User: A phenylalanine sits on a strand beside a helix in my target, the putative Se/S carrier protein-like domain-containing protein from Photobacterium.

The target sequence is: MEDSVTYIITFNSSHQALKAESKLKKAALLPKLISSPRAISSKCGFCIALEKCDWPNMTDTLKQLNVEYTHLYTRKLLNGVKHYDQQD

The starting nanobody is: QVQLQESGGGSVQAGGSLRLSCVASGSISSFPITDWYRQAPGKQRELVAGITSSGRTAYGDFVKGRFTISRDNAKNTVYLQMDSLKPEDTAVYYCAAIEPEGEDGFRTYWGHGTQVTVSS

Computed backbone of the complex, before any changes:
């Protein structure tokens, strides 16, 4: 029940997703390029997953790193079921 | 410069199958993402499928399991297997490959497209 929280970042294109991945890697974050979850509407088939960490605010972090994206979600695993909450 | 050549398009009746090929002049495995897009007359270009250099795949919502993207590194080719074709799939299909370019970004190369026509 103490499931990890994952951030999901969506994009308008594969180009945008790759640029974001590059910037996040340079910031020593561990971005993972994943297939967009079915529950999330996205024009790009790929998203970035980031595990929760001790960040003051992920939206502010993305702005500070000049990462272009469409939406930010959190994914929680509750009773074996994935729940997605849009954060922006 | 990278050049992409699509092939395998043509006319087919609804319910039929086609396999599209995209051959690259450079190593296709070195591109972080290769995508298939399509564009019907009067419509915006839309994502059909994508594949990463590591083999992870993604599909547009309309695909619903009917299409499969794959890669053959030995042949430097990305494929789109299209099954259960519908008239709504009629479009020009484009291959796009994305390459790192400098510190600031990426560059997208596009093929010239191959026509797919599905008749009822």
């Amino acid at each position: 029940m103490e499931d990890s929280v994952t951030y999901i970042i969506t994009f308008n294109s594969s180009h945008q997703a790759l640029k974001a991945e590059s910037k996040l890697k340079k910031a020593a974050l561990l971005p993972k390029l994943i297939s967009s979850p079915r529950a999330i509407s996205s024009k790009c088939g790929f998203c970035i997953a980031l595990e929760k960490c001790d960040w003051p605010n992920m939206t502010d972090t993305l702005k500070q790193l000049n990462v272009e994206y469409t939406h930010l979600y959190t994914r929680k695993l509750l009773n074996g079921v994935k729940h997605y909450d849009q954060q922006d | 410069q990278v050049q992409l050549q699509e092939s395998g398009g043509g006319s087919v009746q609804a319910g039929g199958s086609l396999r599209l090929s995209c051959v690259a002049s450079g190593s296709i495995s070195s591109f972080p993402i290769t995508d298939w897009y399509r564009q019907a007359p009067g419509k915006q270009r839309e994502l059909v499928a994508g594949i990463t250099s590591s083999g992870r795949t993604a599909y547009g919502d309309f695909v619903k399991g009917r299409f499969t993207i794959s890669r053959d590194n030995a042949k430097n080719t990305v494929y789109l297997q299209m099954d259960s074709l519908k008239p709504e799939d009629t479009a020009v299909y484009y291959c796009a490959a994305i390459e790192p370019e400098g510190e600031d970004g990426f560059r997208t190369y596009w093929g010239h497209g191959t026509q797919v026509t599905v008749s009822s």

Where do they meet?

Expert: Numbering each chain sequentially, the nanobody covers that phenylalanine, the target's Phe46, along with strand residues Leu33 to Ser35 and the helix bearing Ser14, His15, Leu18 and Lys19. All structures and outcomes here are computed, not measured. Each step changes the best design so far and is compared with it.

User: I'm planning to introduce Ala58Leu + Glu103Ala. What happens to binding?

Expert: Predicted binding drops sharply, with no reliable pose. Ala58 in CDR2 rests against the target's Gly45 and Phe46, while Glu103 in CDR3 grazes its Lys26. Leucine may be too bulky, but the two effects can't be separated.

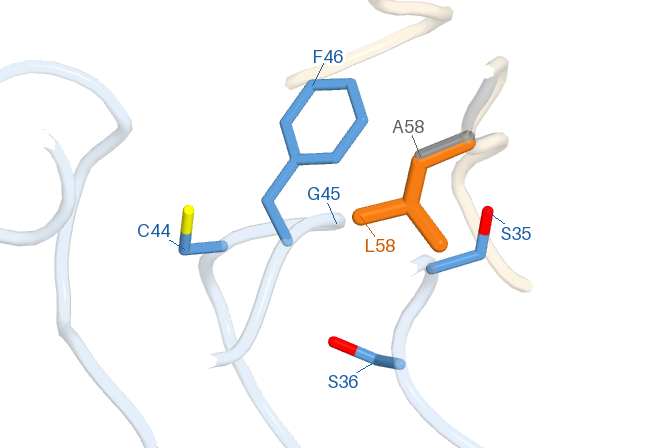
Ala58Leu overlaid on the earlier pose near Gly45 and Phe46, with the old side chain gray, the new one orange and target residues blue. Only one of the repeated predictions is pictured each time, with dashes for its possible hydrogen bonds; the discussion ignores those that don't recur across predictions.

User: If the Arg56Ile variant were made, would it lose grip?

Expert: No, its modelled grip tightens, making it the best design so far. Arg56 in CDR2 hydrogen-bonds to the target's Leu33 backbone and lies against Ile34; isoleucine only brushes those, Ser35 and Phe46. A compact nonpolar group may suit this greasy strand, though the contacts don't explain the gain.

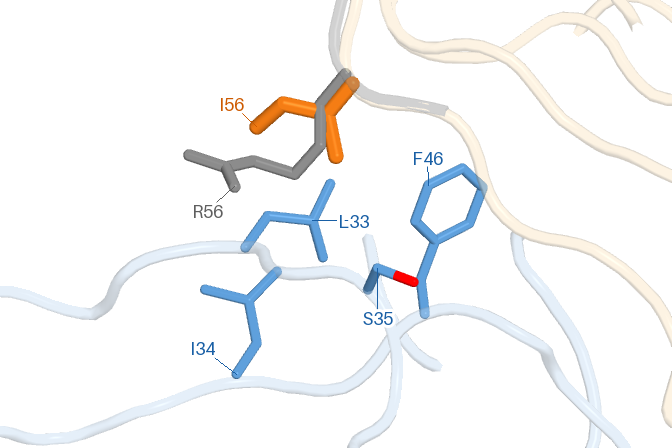
Arg56Ile beside target Leu33, Ile34, Ser35 and Phe46.

User: Is Ala58Asn deleterious to binding?

Expert: Yes, by the prediction, so alanine stays. Both residues lie against the target's Gly45 and Phe46. The amide may be buried here without a hydrogen-bond partner.

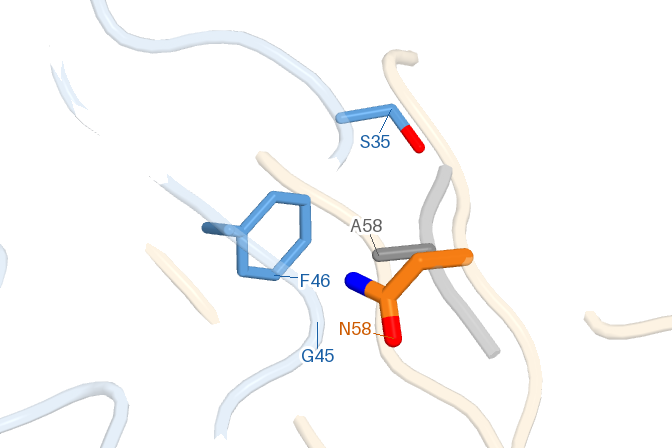
Ala58Asn near target Gly45 and Phe46.

User: Does Asp35Thr weaken or strengthen the grip?

Expert: It weakens the predicted grip greatly, leaving no dependable pose. Asp35 in CDR1 hydrogen-bonds to the target's Ser14, and shorter, uncharged threonine probably cannot replace that anchor.

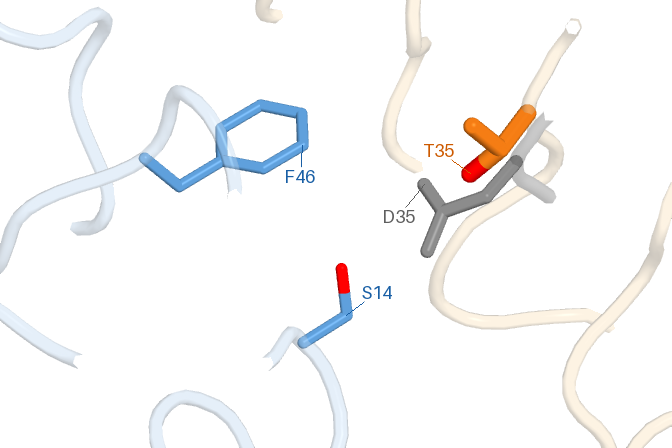
Asp35Thr near target Ser14 and Phe46.

User: What happens with Ile33Tyr + Asp35Arg + Ile98Leu?

Expert: Computed binding falls steeply, and the placement becomes uncertain. Ile33 in CDR1 nestles among the target's Ser14, Leu18, Leu33 and Phe46; Ile98 in CDR3 meets its Ser14, His15 and Leu18. Crowding or losing the Asp35 bond could be responsible.

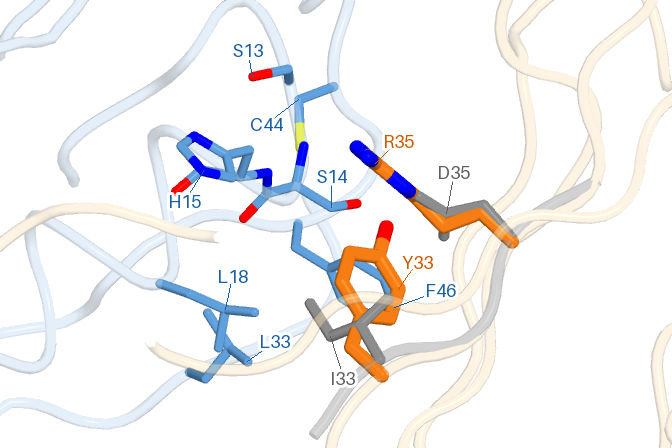
Ile33Tyr + Asp35Arg overlaid on the earlier pose near target Ser14, Leu18 and Phe46.

User: Would Ile51Phe + Ile56Leu + Ile98Glu lose grip?

Expert: Yes, its predicted grip loosens. Position 51 still skims the target's Phe46, and Leu56 settles closer against the strand. Glu98 hydrogen-bonds to the target's His15 but leaves Ser14, and its charge beside Leu18 may outweigh the new contacts.

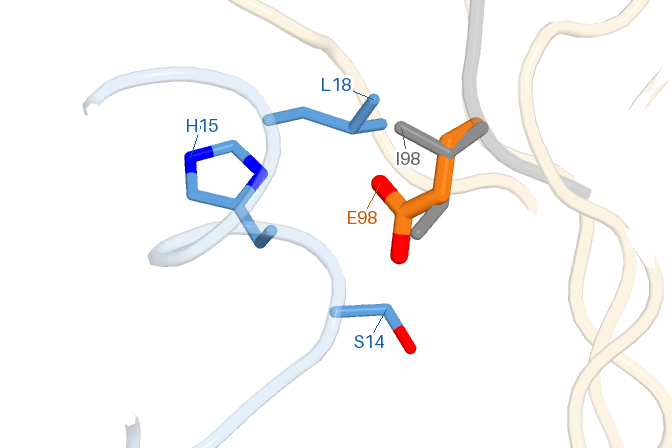
Ile98Glu against target Ser14, His15 and Leu18.

User: Is Asp35Ser + Gly50His + Ile51Ala + Phe106Leu deleterious?

Expert: Yes, severely in the model, which finds no trustworthy pose. Gly50 and Ile51 graze the target's Phe46, and Phe106 in CDR3 covers its Leu18 and Lys19. Losing Asp35 might suffice, given the threonine result.

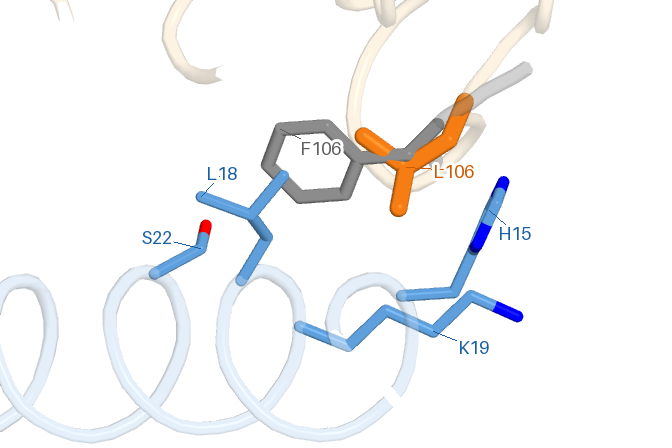
Phe106Leu near target His15, Leu18 and Lys19.

User: Does Ile33Thr + Ile56Val + Ala58Phe + Ile98Leu weaken or strengthen it?

Expert: Predicted binding is far weaker, with no settled pose. Threonine brings polarity between the target's Leu18 and Phe46, and phenylalanine may crowd its Gly45, but no substitution is isolated.

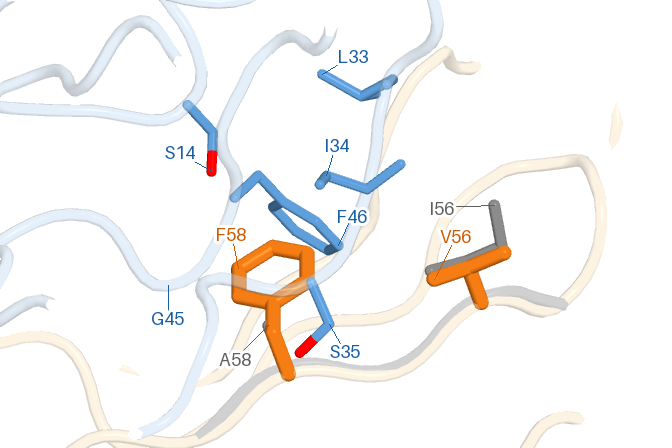
Ala58Phe + Ile56Val overlaid on the earlier pose near target Ser35, Gly45 and Phe46.

User: What happens if I introduce Thr52Ser + Ile98Val + Pro100Arg?

Expert: Predicted binding increases, and all three carry forward. Val98 keeps the target's Ser14, His15 and Leu18, while Arg100, like proline, makes no lasting contact. Ser52 eases off the target's Phe46 as the binder's Ile56 settles onto it, so smaller side chains may allow better seating.

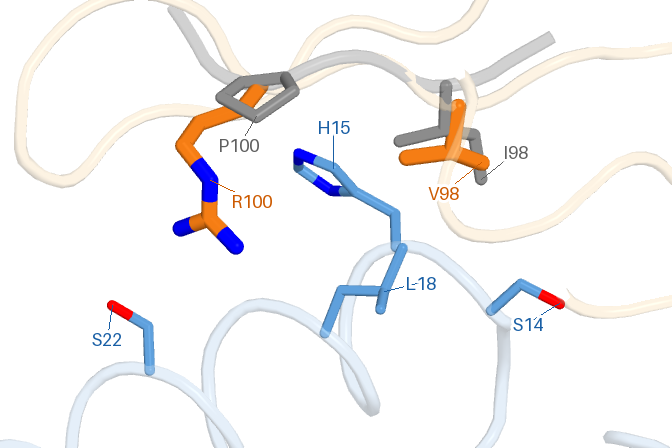
Ile98Val + Pro100Arg near target Ser14, His15, Leu18 and Ser22.

User: Would Ile33Met lose grip?

Expert: Yes, its modelled grip loosens greatly. Methionine retains the target's Ser14, Leu18 and Phe46 but loses Leu33. Both side chains are hydrophobic, so isoleucine's branched shape probably matters.

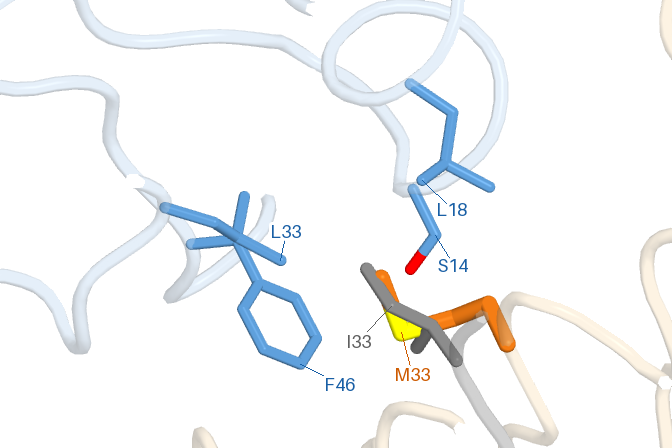
Ile33Met among target Ser14, Leu18, Leu33 and Phe46.

User: Is Phe106Tyr + Thr108Met deleterious?

Expert: Yes, it is predicted to be. Tyr106 keeps the backbone hydrogen bond to the target's His15 and still covers Leu18 and Lys19, but stops packing against His15. Met108 takes up that packing, apparently without compensating.

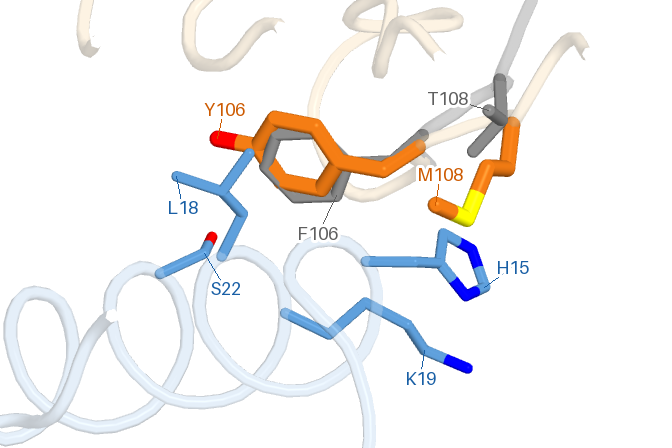
Phe106Tyr + Thr108Met near target His15, Leu18 and Lys19.

User: Does Phe31Ile + Arg107Glu weaken or strengthen the grip?

Expert: It strengthens the computed grip, giving a new best design so far. Position 31 stays off the target, and 107 just brushes the target's His15 either way. The contacts offer no explanation.

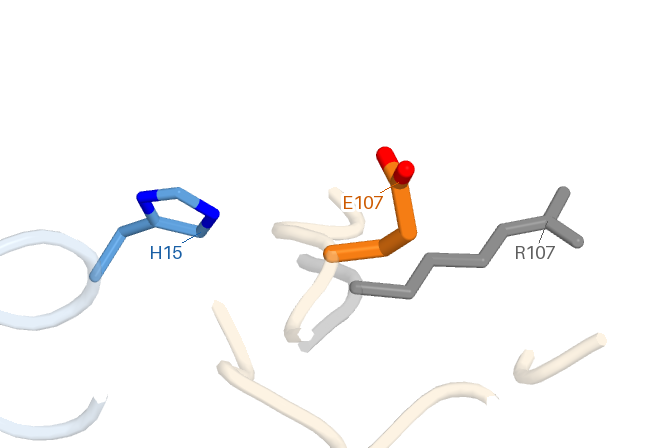
Arg107Glu beside target His15.

User: What happens with Ile51Val + Arg100Leu + Phe106Leu?

Expert: Predicted binding decreases sharply. Val51 still grazes the target's Phe46, and Leu100 loses a faint touch on its Ser22. Leu106 preserves the helix packing but loses the backbone bond to the target's His15, one possible contributor.

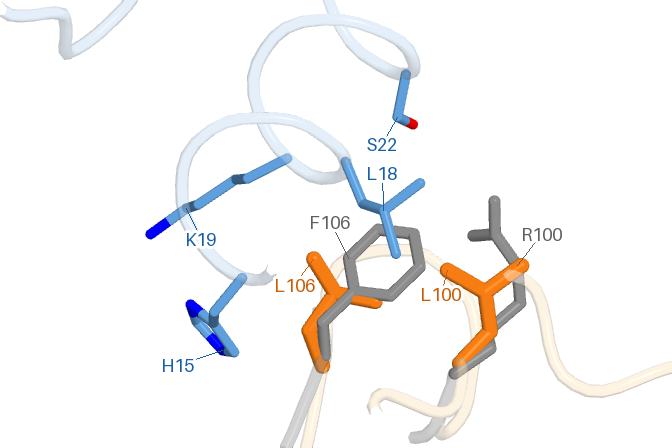
Phe106Leu + Arg100Leu near target His15, Leu18, Lys19 and Ser22.

User: Would Phe106His + Thr108Asp lose grip?

Expert: Yes, much of its predicted grip. Both new residues merely skim the target's His15, position 106 leaves Leu18 and Lys19, and the binder's Asp104 loses its salt bridge to Lys26. A more polar loop may sit poorly on this helix.

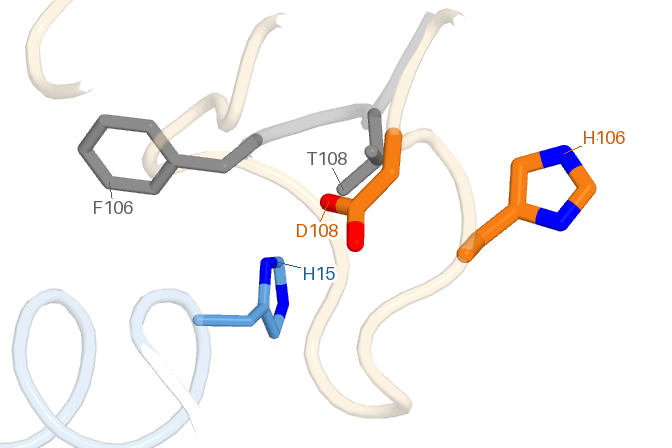
Phe106His + Thr108Asp near target His15, with the old binder overlaid on the new pose.

User: Is Ile33Leu + Ala58Tyr deleterious?

Expert: Yes, strongly in the prediction, and no convincing pose emerges. Leucine shifts the branch point between the target's Leu18 and Phe46, while tyrosine adds bulk by its Ser35 and Gly45. Either could spoil the fit.

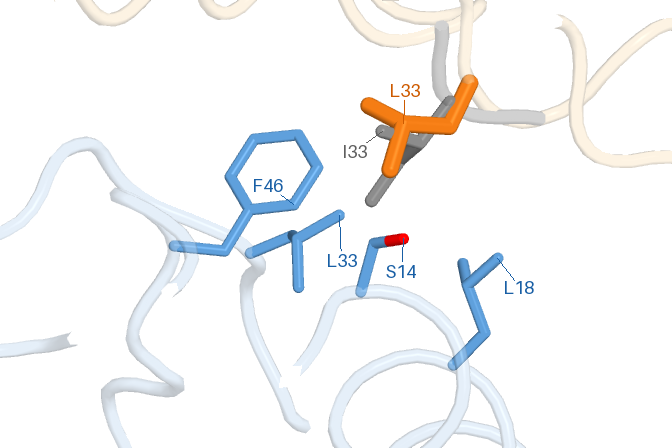
Ile33Leu among target Ser14, Leu18, Leu33 and Phe46.

User: Does Val98Pro + Asp104Ser weaken or strengthen it?

Expert: It weakens modelled binding greatly. Pro98 keeps the target's His15 and Leu18 but loses Ser14, and Ser104 gives up the Lys26 salt bridge. The binder's Lys64 also approaches the target's Arg38, a potentially repulsive pairing.

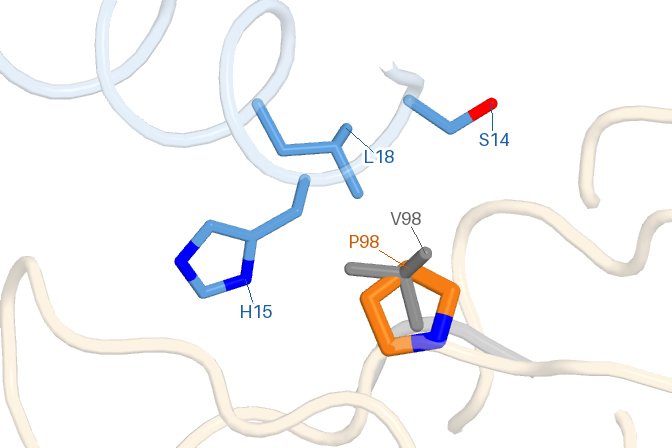
Val98Pro against target Ser14, His15 and Leu18.

User: What happens with Pro32Ala + Ala58Asn + Glu101Val + Glu103Asp?

Expert: Predicted binding increases, and all four are kept. Ala32 maintains contact with the target's Leu18, Val101 stays clear, and Asp103 gains a salt bridge to Lys26. Asn58, unfavorable alone earlier, now hydrogen-bonds to the target's Gly45 backbone. The binder's Ser52 also packs against Phe46, and its Thr108 bonds to His15. These additions plausibly share the credit.

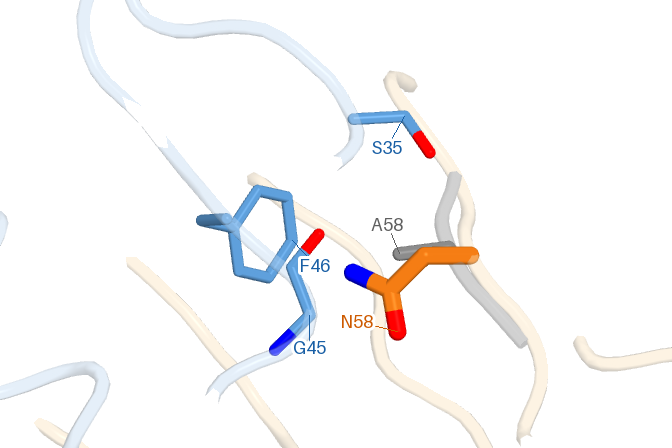
Ala58Asn near target Ser35, Gly45 and Phe46.

User: Would Asp35Leu + Asp103Gln + Asp104Glu + Phe106Trp lose grip?

Expert: Yes, its computed grip loosens drastically, with no credible pose. Leucine cannot hydrogen-bond to the target's Ser14, both partners of its Lys26 change, and tryptophan adds bulk against the helix. Their separate effects are unknown.

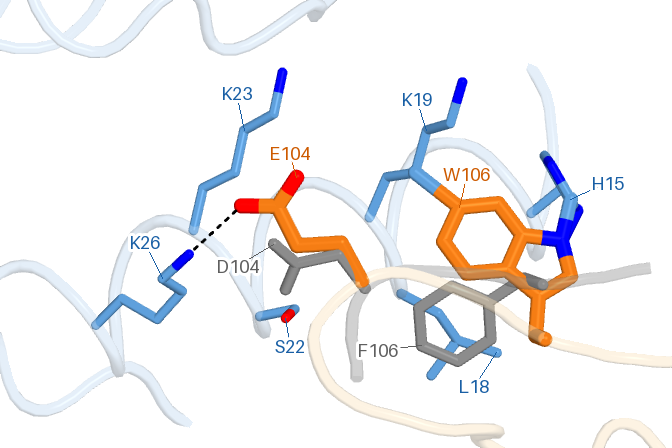
Phe106Trp + Asp104Glu near target Leu18, Lys19, Ser22 and Lys26.

User: Is Ile56Leu + Asp103Glu + Asp104Ser + Phe106Leu deleterious?

Expert: No, it is predicted to be about neutral, so the best design so far stands. Both salt bridges to the target's Lys26 vanish, Leu106 holds only Leu18 and Lys19, and Leu56 shifts from Ser35 and Phe46 to Leu33 and Ile34. New links may compensate: the binder's Thr57 backbone bonds to the target's Ser35, and its Arg100 pairs with the target's Glu21.

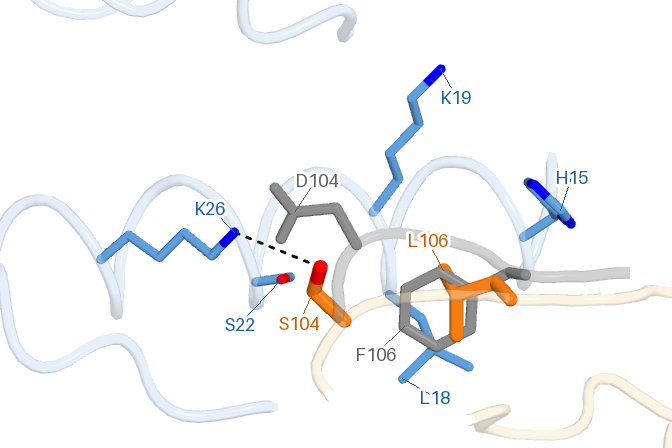
Phe106Leu + Asp104Ser near target Leu18, Lys19, Ser22 and Lys26.

User: Which design is best overall?

Expert: The one completed by Pro32Ala + Ala58Asn + Glu101Val + Glu103Asp. It has a confidently modelled interface and is predicted to bind far better than the start.

Its sequence is: QVQLQESGGGSVQAGGSLRLSCVASGSISSIAITDWYRQAPGKQRELVAGISSSGITNYGDFVKGRFTISRDNAKNTVYLQMDSLKPEDTAVYYCAAVERVGDDGFETYWGHGTQVTVSS

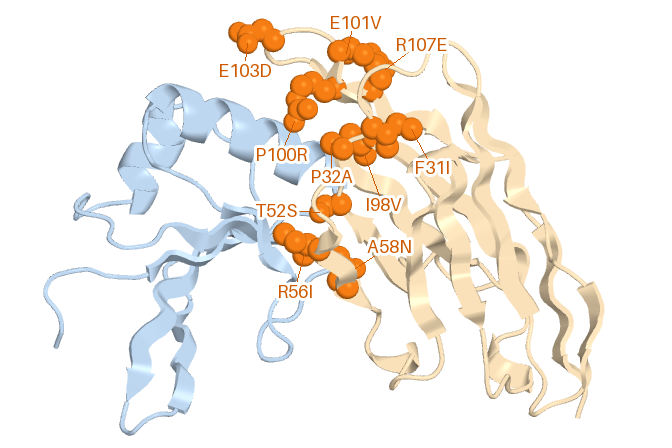
The final complex, with the target pale blue, the binder pale orange and side chains changed from the start as orange spheres.

User: What does this target want from a binder?

Expert: The predictions favor a close hydrophobic fit over its Leu18 and Phe46, supplied by the binder's Ile33, Ile56, Val98 and Phe106, with small residues at 32 and 52. They favor Asp35 bonding to the target's Ser14; every variant replacing it loses a reliable pose. Position 58 suits alanine, or asparagine when it can bond to the target's Gly45 backbone.

Around that core, the binder's Asp103 and Asp104 pair with the target's Lys26, Thr108 with His15, and framework Asp61 with Arg38. The Lys26 bridges and the ring at 106 appear replaceable when other contacts form.

The predictions argue against replacing Ile33 or Asp35 and, less firmly because those substitutions come in groups, against bulk at 58, charge or proline at 98, and polar rings at 106.